# Fitting a helical minibinder to a glutaredoxin-like protein

A surface that mixes exposed hydrophobic groups with charged ones poses a chemical problem: a binder must cover the former without stripping the latter of water and leaving them unpaired. The site considered here, on a glutaredoxin-like protein from Mortierellaceae, was of this kind. Its helices, strand and loops placed phenylalanine, methionine and other nonpolar side chains among lysine, arginine, histidine and aspartate.

Target sequence: MSVLPRLTLFTKANCGLCTTAKEALTRVQAKVPFELDEIDIYATPENVNYQKYMFDVPVVEMNGRVAMMHRVDQSKLIEILQSEQFKDIPLGQHNHEASK

Starting minibinder, 67 residues: QSIEEIIKKLKSPQEMHEFNSSLWIKYAPPNKFYEELKKEPDFKKEMKRIKKLLMKNYLKLQKLKNQ

Structure prediction before any mutation:
């Protein structure tokens, strides 16, 4: 079983743009395989790092880095995902030593 | 009514979220804030300024809640 790209969607309750972003991610997932985690930025109130996104949600991260905010551009996301299938970005590490 | 005056009247995190979200809806009538903000000479800087104003208002409300 191959390792799929893993995306994280940061959301909050009562967020219309977040609902639209989730639907867009689901549509892309039907075309290009990836795994999706969803994090409600208020579900862990002691984790202030996620609340930094309170005025940016919905936020999509991939490999610990922000891929896009506010809206999901499906065509751009497909392009990003297809470029990541065979690229140098490490899935389990965030420093450059292991990528080469 | 200035964006500063609007933000000061927002009284909950949800109201601030909804105002902020409206800035990113470029085709939704009657709200055209995105189209107006795109005309600013430094759109990116203006969006950062608005986010700072929202955060300032949020922190003010959080401080009142803790009193």
């Amino acid at each position: 079983m191959s390792v799929l790209p893993r995306l994280t969607l940061f959301t909050k309750a009562n967020c219309g743009l977040c609902t639209t972003a989730k639907e867009a991610l689901t549509r892309v997932q039907a075309k290009v395989p990836f795994e999706l985690d969803e994090i409600d930025i208020y579900a862990t109130p002691e984790n202030v790092n996620y609340q930094k996104y309170m005025f940016d949600v919905p936020v999509v991260e991939m490999n610990g880095r922000v891929a896009m905010m506010h809206r999901v551009d499906q065509s751009k996301l497909i392009e990003i995902l297809q470029s990541e299938q065979f690229k140098d970005i490490p899935l389990g590490q965030h420093n450059h030593e292991a990528s080469k | 009514q200035s964006i500063e005056e609007i933000i000061k009247k927002l009284k909950s995190p949800q109201e601030m979220h909804e105002f902020n979200s409206s800035l990113w809806i470029k085709y939704a009538p009657p709200n055209k804030f995105y189209e107006e903000l795109k005309k600013e000479p430094d759109f990116k800087k203006e969006m950062k300024r608005i986010k700072k104003l929202l955060m300032k208002n949020y922190l003010k409300l959080q401080k009142l809640k803790n009193q």

All structures and binding outcomes were computational estimates, and none was measured. Each mutant was made from, and compared with, the working design, meaning the best sequence found up to that point.

## Histidine 17 to tyrosine and glutamate 35 to proline

This double mutant came out level with the starting design in the prediction and was not kept. Binder His17 had rested against target Lys12 and Cys15. Tyrosine stayed against Lys12, reached target Phe55 and Val57, and hydrogen-bonded to the Val57 backbone, while binder Trp24 gained a hydrogen bond to target His70. Position 35 made no lasting contact in either form. The added interactions brought no net benefit.

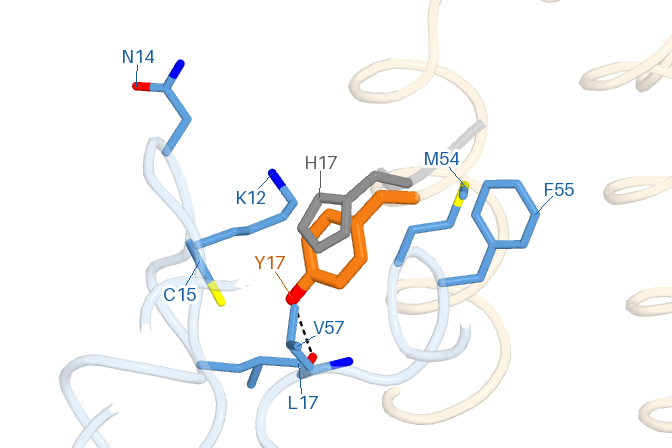
Histidine 17 to tyrosine, with the old side chain in gray overlaid on the new pose, the new one in orange, and target residues including Lys12, Cys15, Phe55 and Val57 in blue. These views use one predicted model apiece and draw its polar contacts as dashes; the description keeps to bonds found in a majority of the models.

## Lysine 32 to methionine

Methionine at position 32 was predicted to boost binding, and this mutant became the working design. Neither the old nor the new side chain engaged the target consistently from this binder loop. The mutation removed a positive charge, but the contacts did not explain the gain.

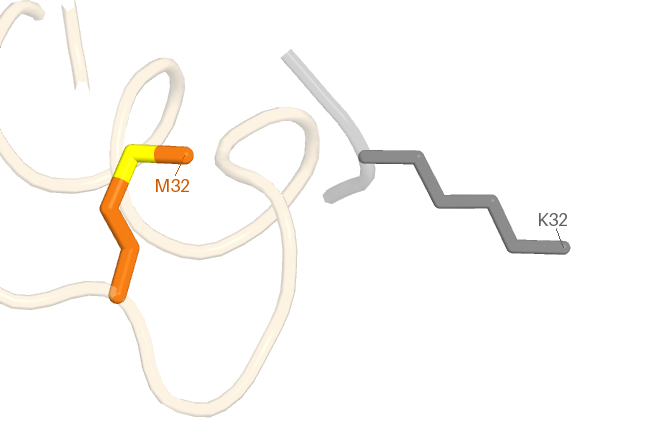
Lysine 32 to methionine, with the old binder overlaid on the new pose and no target residue near enough to draw.

## Tryptophan 24 to glutamine and leucine 54 to valine

Predicted affinity fell sharply with this pair, which was discarded. Binder Trp24, in helix 2, had lain against target Met69 and His70, and binder Leu54, in helix 4, against target Phe55. The mutant could not be placed reliably on the target. Both mutations reduced nonpolar surface, plausibly weakening separate parts of the interface at once, although their individual effects were unresolved.

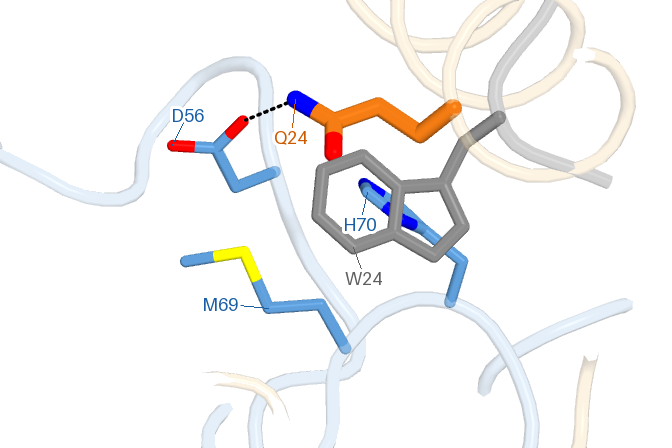
Tryptophan 24 to glutamine, beside target Asp56, Met69 and His70.

## Glutamate 36 to glutamine

The calculation disfavored glutamine here, so glutamate stayed. Binder Glu36, in helix 3, had formed a salt bridge with target Lys76, whereas the neutral amide found no regular partner. The binder also shifted: its His17 lost hydrogen bonds to target Lys12 and the Val57 backbone and moved against Cys15. Because glutamine is nearly the same size as glutamate, the lost charge was the likely cause.

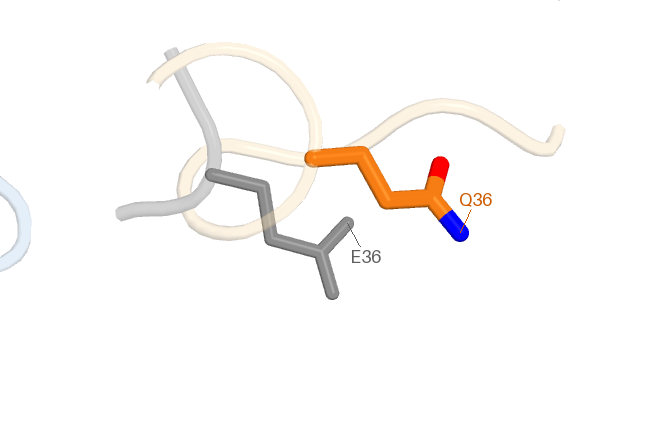
Glutamate 36 to glutamine, with the old binder superimposed on the new pose.

## Phenylalanine 33 to glutamine and tyrosine 34 to lysine

With both rings replaced, the modelled interface deteriorated, and the mutant was dropped. Binder Phe33 had contacted target Ala67, Lys76 and Ile80. Binder Tyr34 had covered Val66, Ala67 and Met69 on the target's strand, forming a main-chain hydrogen bond with Ala67. Neither replacement maintained these contacts. Flexible polar side chains probably suited this largely nonpolar patch poorly, but either mutation could have dominated.

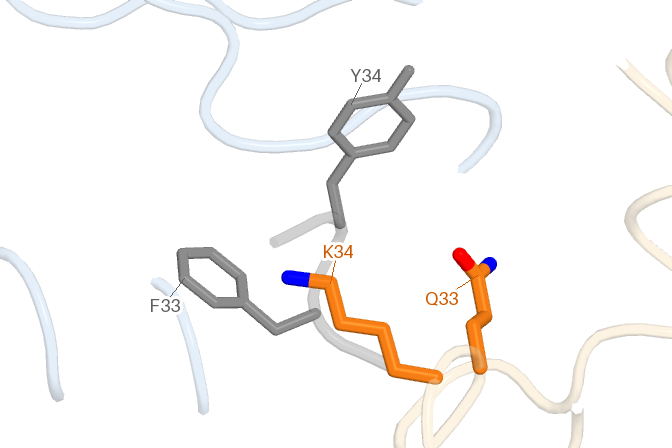
Phenylalanine 33 to glutamine and tyrosine 34 to lysine, with the old binder overlaid on the new pose.

## Asparagine 20 to tyrosine and isoleucine 25 to leucine

These helix 2 mutations came out ahead in the prediction and joined Met32 in the working design. Binder Asn20 had hydrogen-bonded to target Asp56 and the Phe55 backbone; tyrosine instead lay against target Phe55 and His70. Binder Leu25 preserved isoleucine's contacts with target Leu17 and Arg71 and added His70. Surface hydrogen bonds compete with water, so covering the target's rings may have been worth more, though neither mutation was tested alone.

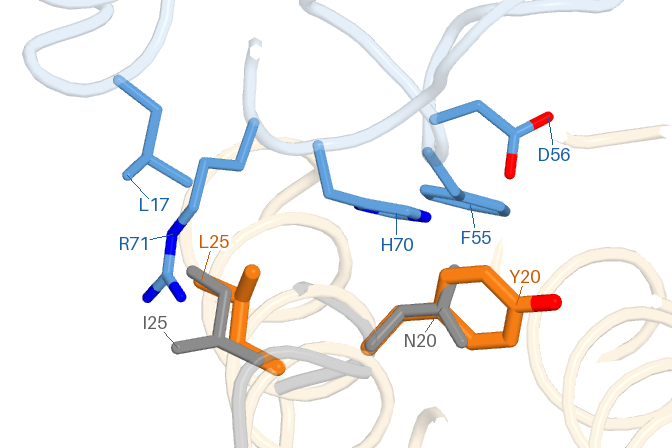
Asparagine 20 to tyrosine and isoleucine 25 to leucine, with target Leu17, Phe55, Asp56, His70 and Arg71.

## Serine 12 to threonine and asparagine 57 to lysine

Predicted affinity held steady, and the pair was not adopted. Binder positions 12, in a loop, and 57, in helix 4, had no persistent target contact before or after, so the added methyl group and charge apparently had little to act on.

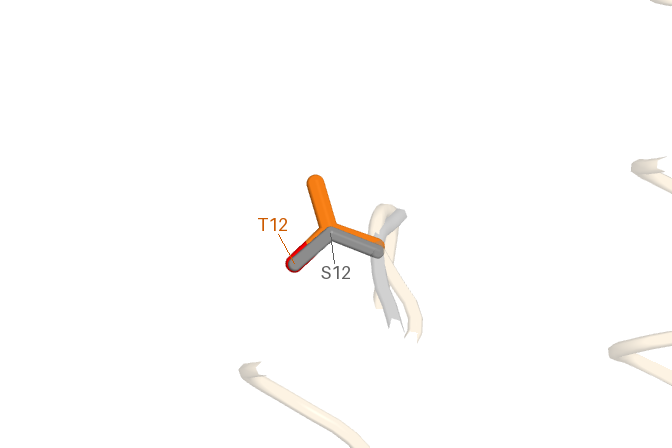
Serine 12 to threonine, with no target residue close enough to show.

## Glutamate 40 to serine

Serine at position 40 was neither favored nor disfavored by the calculation, and the working design stood. This binder loop position did not engage the target with either side chain. Binder Gln14 lost its hydrogen bond to target Lys12 at no evident cost.

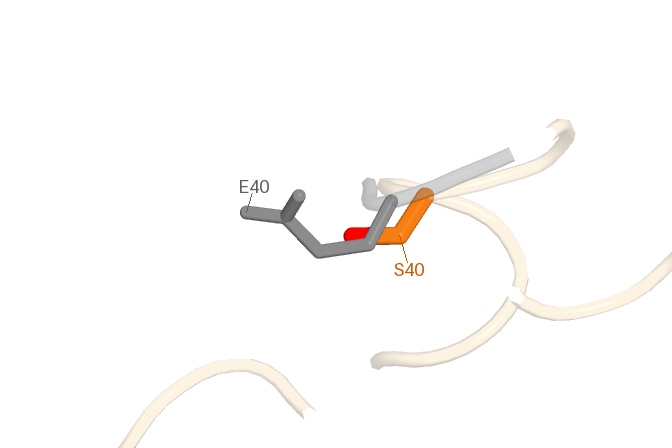
Glutamate 40 to serine, with no target residue in drawing range.

## Glutamate 36 to lysine and leucine 54 to tyrosine

This mutant came out far behind in the prediction and was rejected. Reversing the charge at binder position 36 abolished the salt bridge to target Lys76, while binder Tyr54 still met target Phe55, as leucine had. The earlier glutamine result pointed to the missing carboxylate as a cause. Repulsion between the lysines, or the bulk of tyrosine, may have deepened the loss.

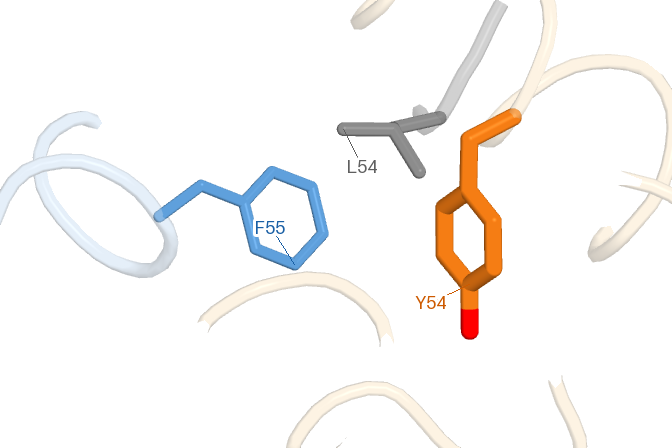
Leucine 54 to tyrosine, beside target Phe55.

## Histidine 17 to methionine, tryptophan 24 to leucine, leucine 54 to methionine and methionine 55 to tyrosine

Together these mutations were predicted to diminish binding greatly, and none was retained. In the working design, binder His17 touched target Lys12, Phe55 and Val57 and hydrogen-bonded to Lys12 and the Val57 backbone. Binder Trp24 covered target Met69 and His70, binder Leu54 met target Phe55, and binder Met55 grazed target Met54 and Phe55. No dependable bound arrangement emerged for the mutant. Losing histidine's polar ring and tryptophan's broad face was a plausible, unproven explanation.

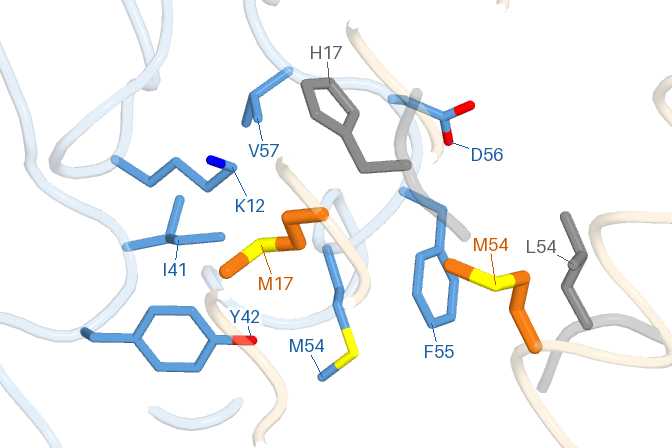
Histidine 17 to methionine and leucine 54 to methionine, with target residues including Lys12, Met54, Phe55 and Val57.

## Tyrosine 20 to leucine, phenylalanine 33 to tryptophan, tyrosine 34 to isoleucine and glutamate 35 to asparagine

Predicted affinity fell, and the combination was set aside. Binder Leu20 still reached target Phe55 and His70, and binder Trp33 exchanged target Ala67 for Met68 and Lys76 while keeping Ile80. Binder Ile34 preserved the main-chain hydrogen bond to target Ala67 but no longer reached Met69. Binder Asn35 gave up glutamate's salt bridge to target Arg65. Reduced coverage by the smaller side chains at 20 and 34 may have contributed.

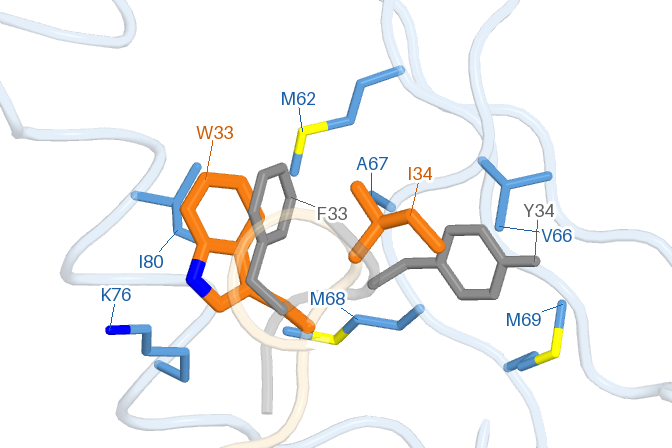
Phenylalanine 33 to tryptophan and tyrosine 34 to isoleucine, with target residues including Val66, Ala67, Met68, Met69, Lys76 and Ile80.

## Proline 13 to leucine

The modelled interface deteriorated severely with leucine, so proline remained. Binder Pro13 had only brushed target Lys12, Met54 and Phe55, and leucine made no lasting contact. Yet the binder moved: its Gln14 abandoned target Lys12 and Asn14 for the Phe55 backbone, its Met16 left target Phe55, and its His17 reached target Asp56 and His70. Proline's constrained backbone may have set the start of helix 2 and thereby positioned these neighbors.

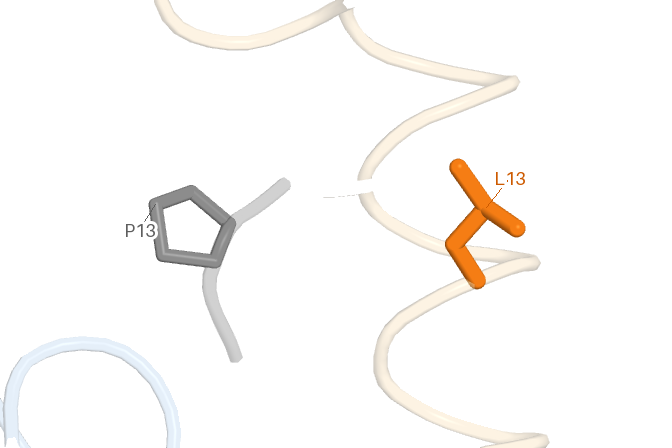
Proline 13 to leucine, with the old binder laid over the new pose.

## Aspartate 42 to glutamate

Lengthening this side chain left predicted affinity essentially unchanged, and aspartate was retained. The mutation preserved the charge at a position in binder helix 4 where neither residue had a regular target partner.

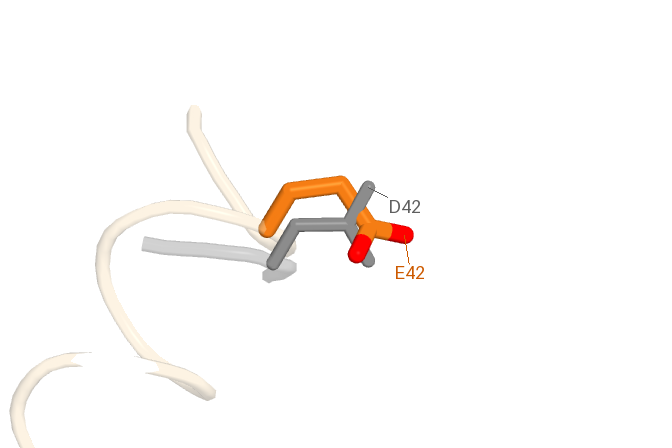
Aspartate 42 to glutamate, with no target residue near enough to appear.

## Tryptophan 24 to tyrosine

The tyrosine mutant drew level in the prediction and did not replace the working design. Its smaller ring kept contact with target His70 but lost Met69, while binder Phe33 gained contact with target Lys76. An aromatic face against His70 therefore seemed sufficient. Glutamine and leucine had offered none, although both had been accompanied by other mutations.

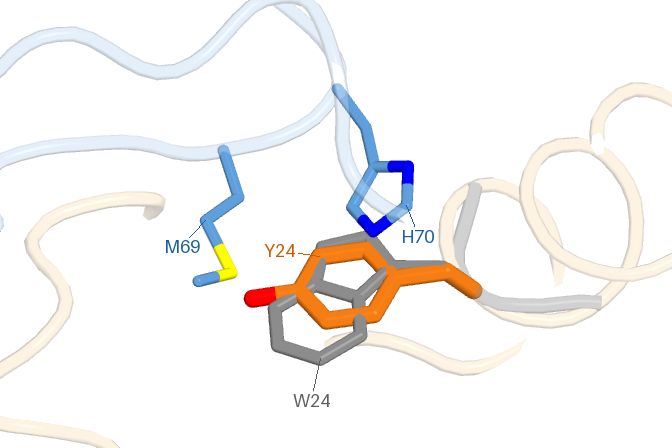
Tryptophan 24 to tyrosine, beside target Met69 and His70.

## Leucine 54 to methionine

On its own, this mutation was neutral in the calculation and was not carried forward. Methionine, similarly nonpolar, took over leucine's contact with target Phe55, and the salt bridge from binder Glu35 to target Arg65 disappeared without apparent penalty. Binder Met54 alone was thus unlikely to explain the large loss in the earlier mutant containing it.

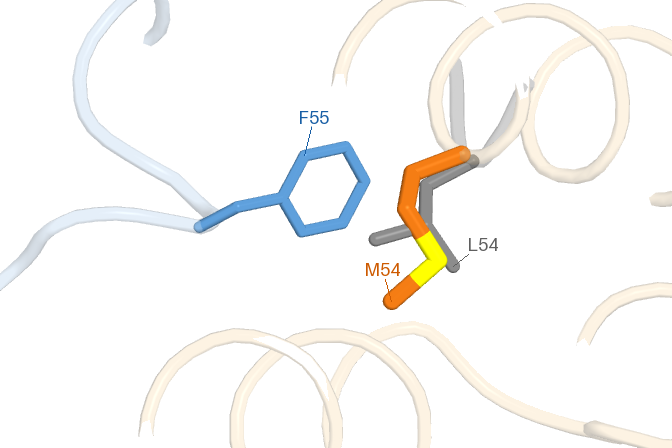
Leucine 54 to methionine, next to target Phe55.

## Lysine 51 to histidine

The modelled interface neither improved nor deteriorated with histidine, and lysine stayed. Binder Lys51, in helix 4, had formed a salt bridge with target Asp56. Histidine hydrogen-bonded to the same carboxylate and leaned against target Phe55, which may have compensated for the lost ion pair.

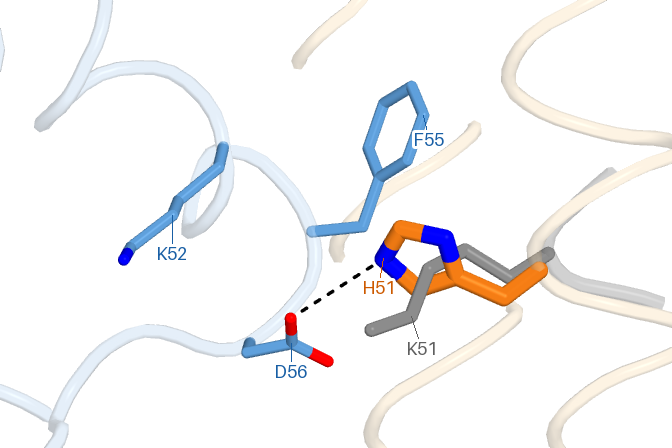
Lysine 51 to histidine, with target Lys52, Phe55 and Asp56.

## Glutamine 14 to arginine, leucine 25 to methionine, asparagine 31 to arginine and methionine 32 to glycine

The calculation strongly disfavored this set, which was discarded. Binder Arg14 lost glutamine's hydrogen bonds to target Lys12 and the Asn14 backbone, and binder Arg31 lost asparagine's contact with target Asp73. Binder Met25 kept leucine's partners, while position 32 traded a glancing contact with target Met68 for one with Asp73. The salt bridge from binder Glu36 to target Lys76 also vanished. Lost polar pairings and a loop loosened by glycine could both have contributed.

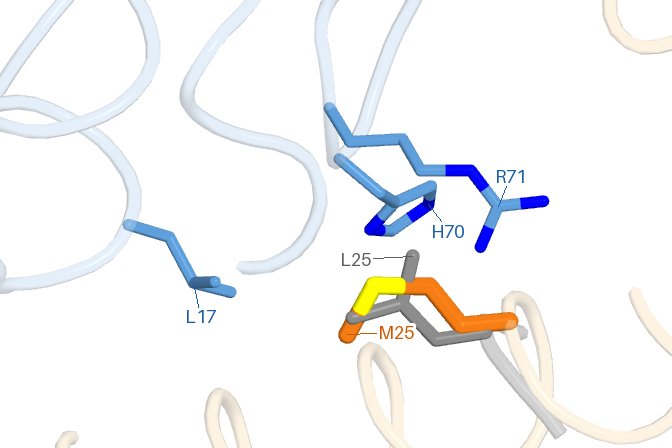
Leucine 25 to methionine, with target Leu17, His70 and Arg71.

## Lysine 38 to glutamate and leucine 54 to glutamine

This pair was predicted to diminish binding and was not kept. Binder position 38, in helix 3, had no consistent partner with either charge. Binder Gln54 still touched target Phe55, but a polar amide is costlier to shield from water than leucine's hydrocarbon. That mismatch was a reasonable explanation, although an indirect effect of the charge reversal remained possible.

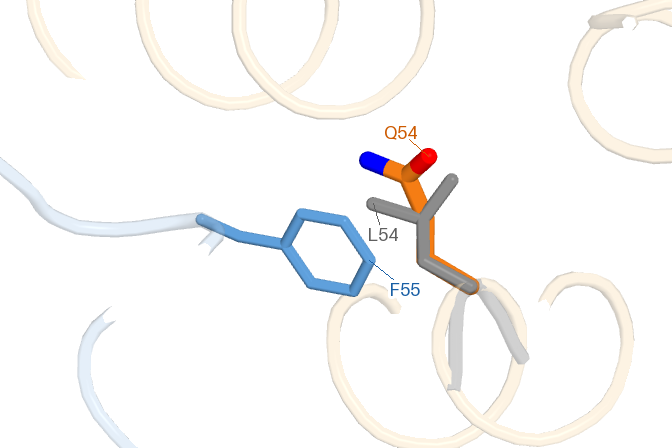
Leucine 54 to glutamine, beside target Phe55.

## Serine 12 to threonine, phenylalanine 33 to serine, lysine 44 to tyrosine and glutamine 62 to glutamate

Predicted affinity rose, and all four mutations entered the working design. Binder positions 12, 44 and 62 made no sustained target contact before or after. Binder Phe33 had rested on target Ala67 and Ile80, whereas serine merely skimmed these and Lys76. Elsewhere, binder Pro13 settled against target Met54, and binder Met55 against target Phe55. A subtle reseating may have helped, but no single mutation could be credited. Evidently the ring at 33 was dispensable in this setting.

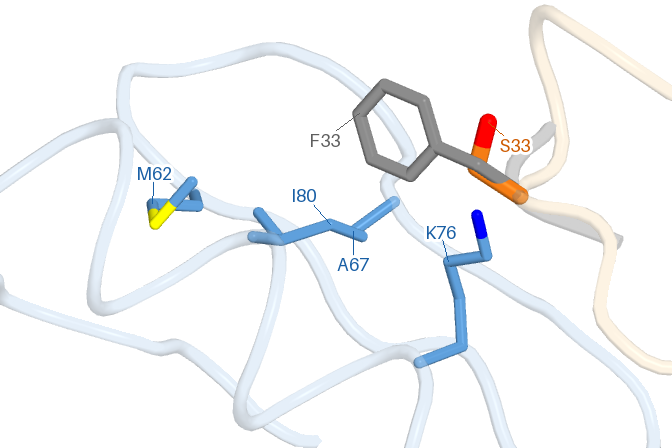
Phenylalanine 33 to serine, with target Met62, Ala67, Lys76 and Ile80.

## The final design and what the target wanted

That mutant was the best overall, coming out far ahead of the starting design in the prediction, with a confidently modelled interface. It carried Thr12, Tyr20, Leu25, Met32, Ser33, Tyr44 and Glu62.

Final sequence: QSIEEIIKKLKTPQEMHEFYSSLWLKYAPPNMSYEELKKEPDFYKEMKRIKKLLMKNYLKLEKLKNQ

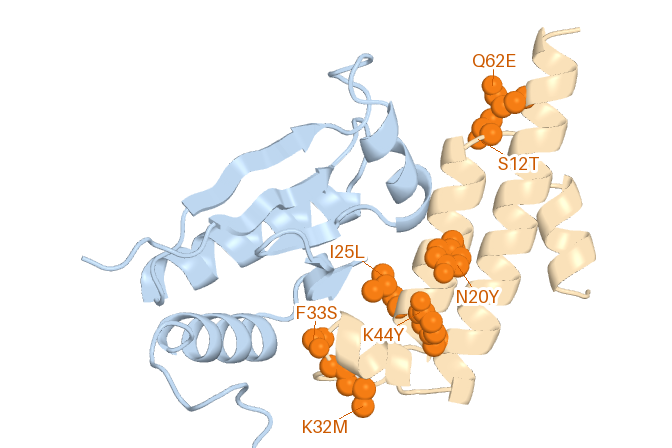
The final complex, with the target in pale blue, the binder in pale orange and side chains that differ from the start as orange spheres.

The predictions favored broad nonpolar coverage of target Phe55 and His70. Binder Met16, His17, Tyr20, Leu54, Met55 and Tyr58 surrounded the former, while binder Tyr20, Trp24 and Leu25 covered the latter. On the binder, tyrosine at 20 and leucine at 25 were favored together, position 24 accepted tryptophan or tyrosine, and position 54 accepted leucine or methionine. Binder Tyr34 lay along the target's strand, combining side-chain packing with a main-chain hydrogen bond.

Around this packing, the calculation favored matched polar groups, most clearly a carboxylate at binder position 36 opposite target Lys76. Lysine or histidine at binder position 51 served target Asp56, and binder Gln14 and His17 supplied hydrogen bonds around target Lys12.

The clearest changes to avoid, according to the predictions, were removing the charge of binder Glu36 and replacing binder Pro13 with leucine. Nonaromatic residues at binder positions 24 or 34, and valine, tyrosine or glutamine at 54, were also disfavored, but were tested only alongside other mutations.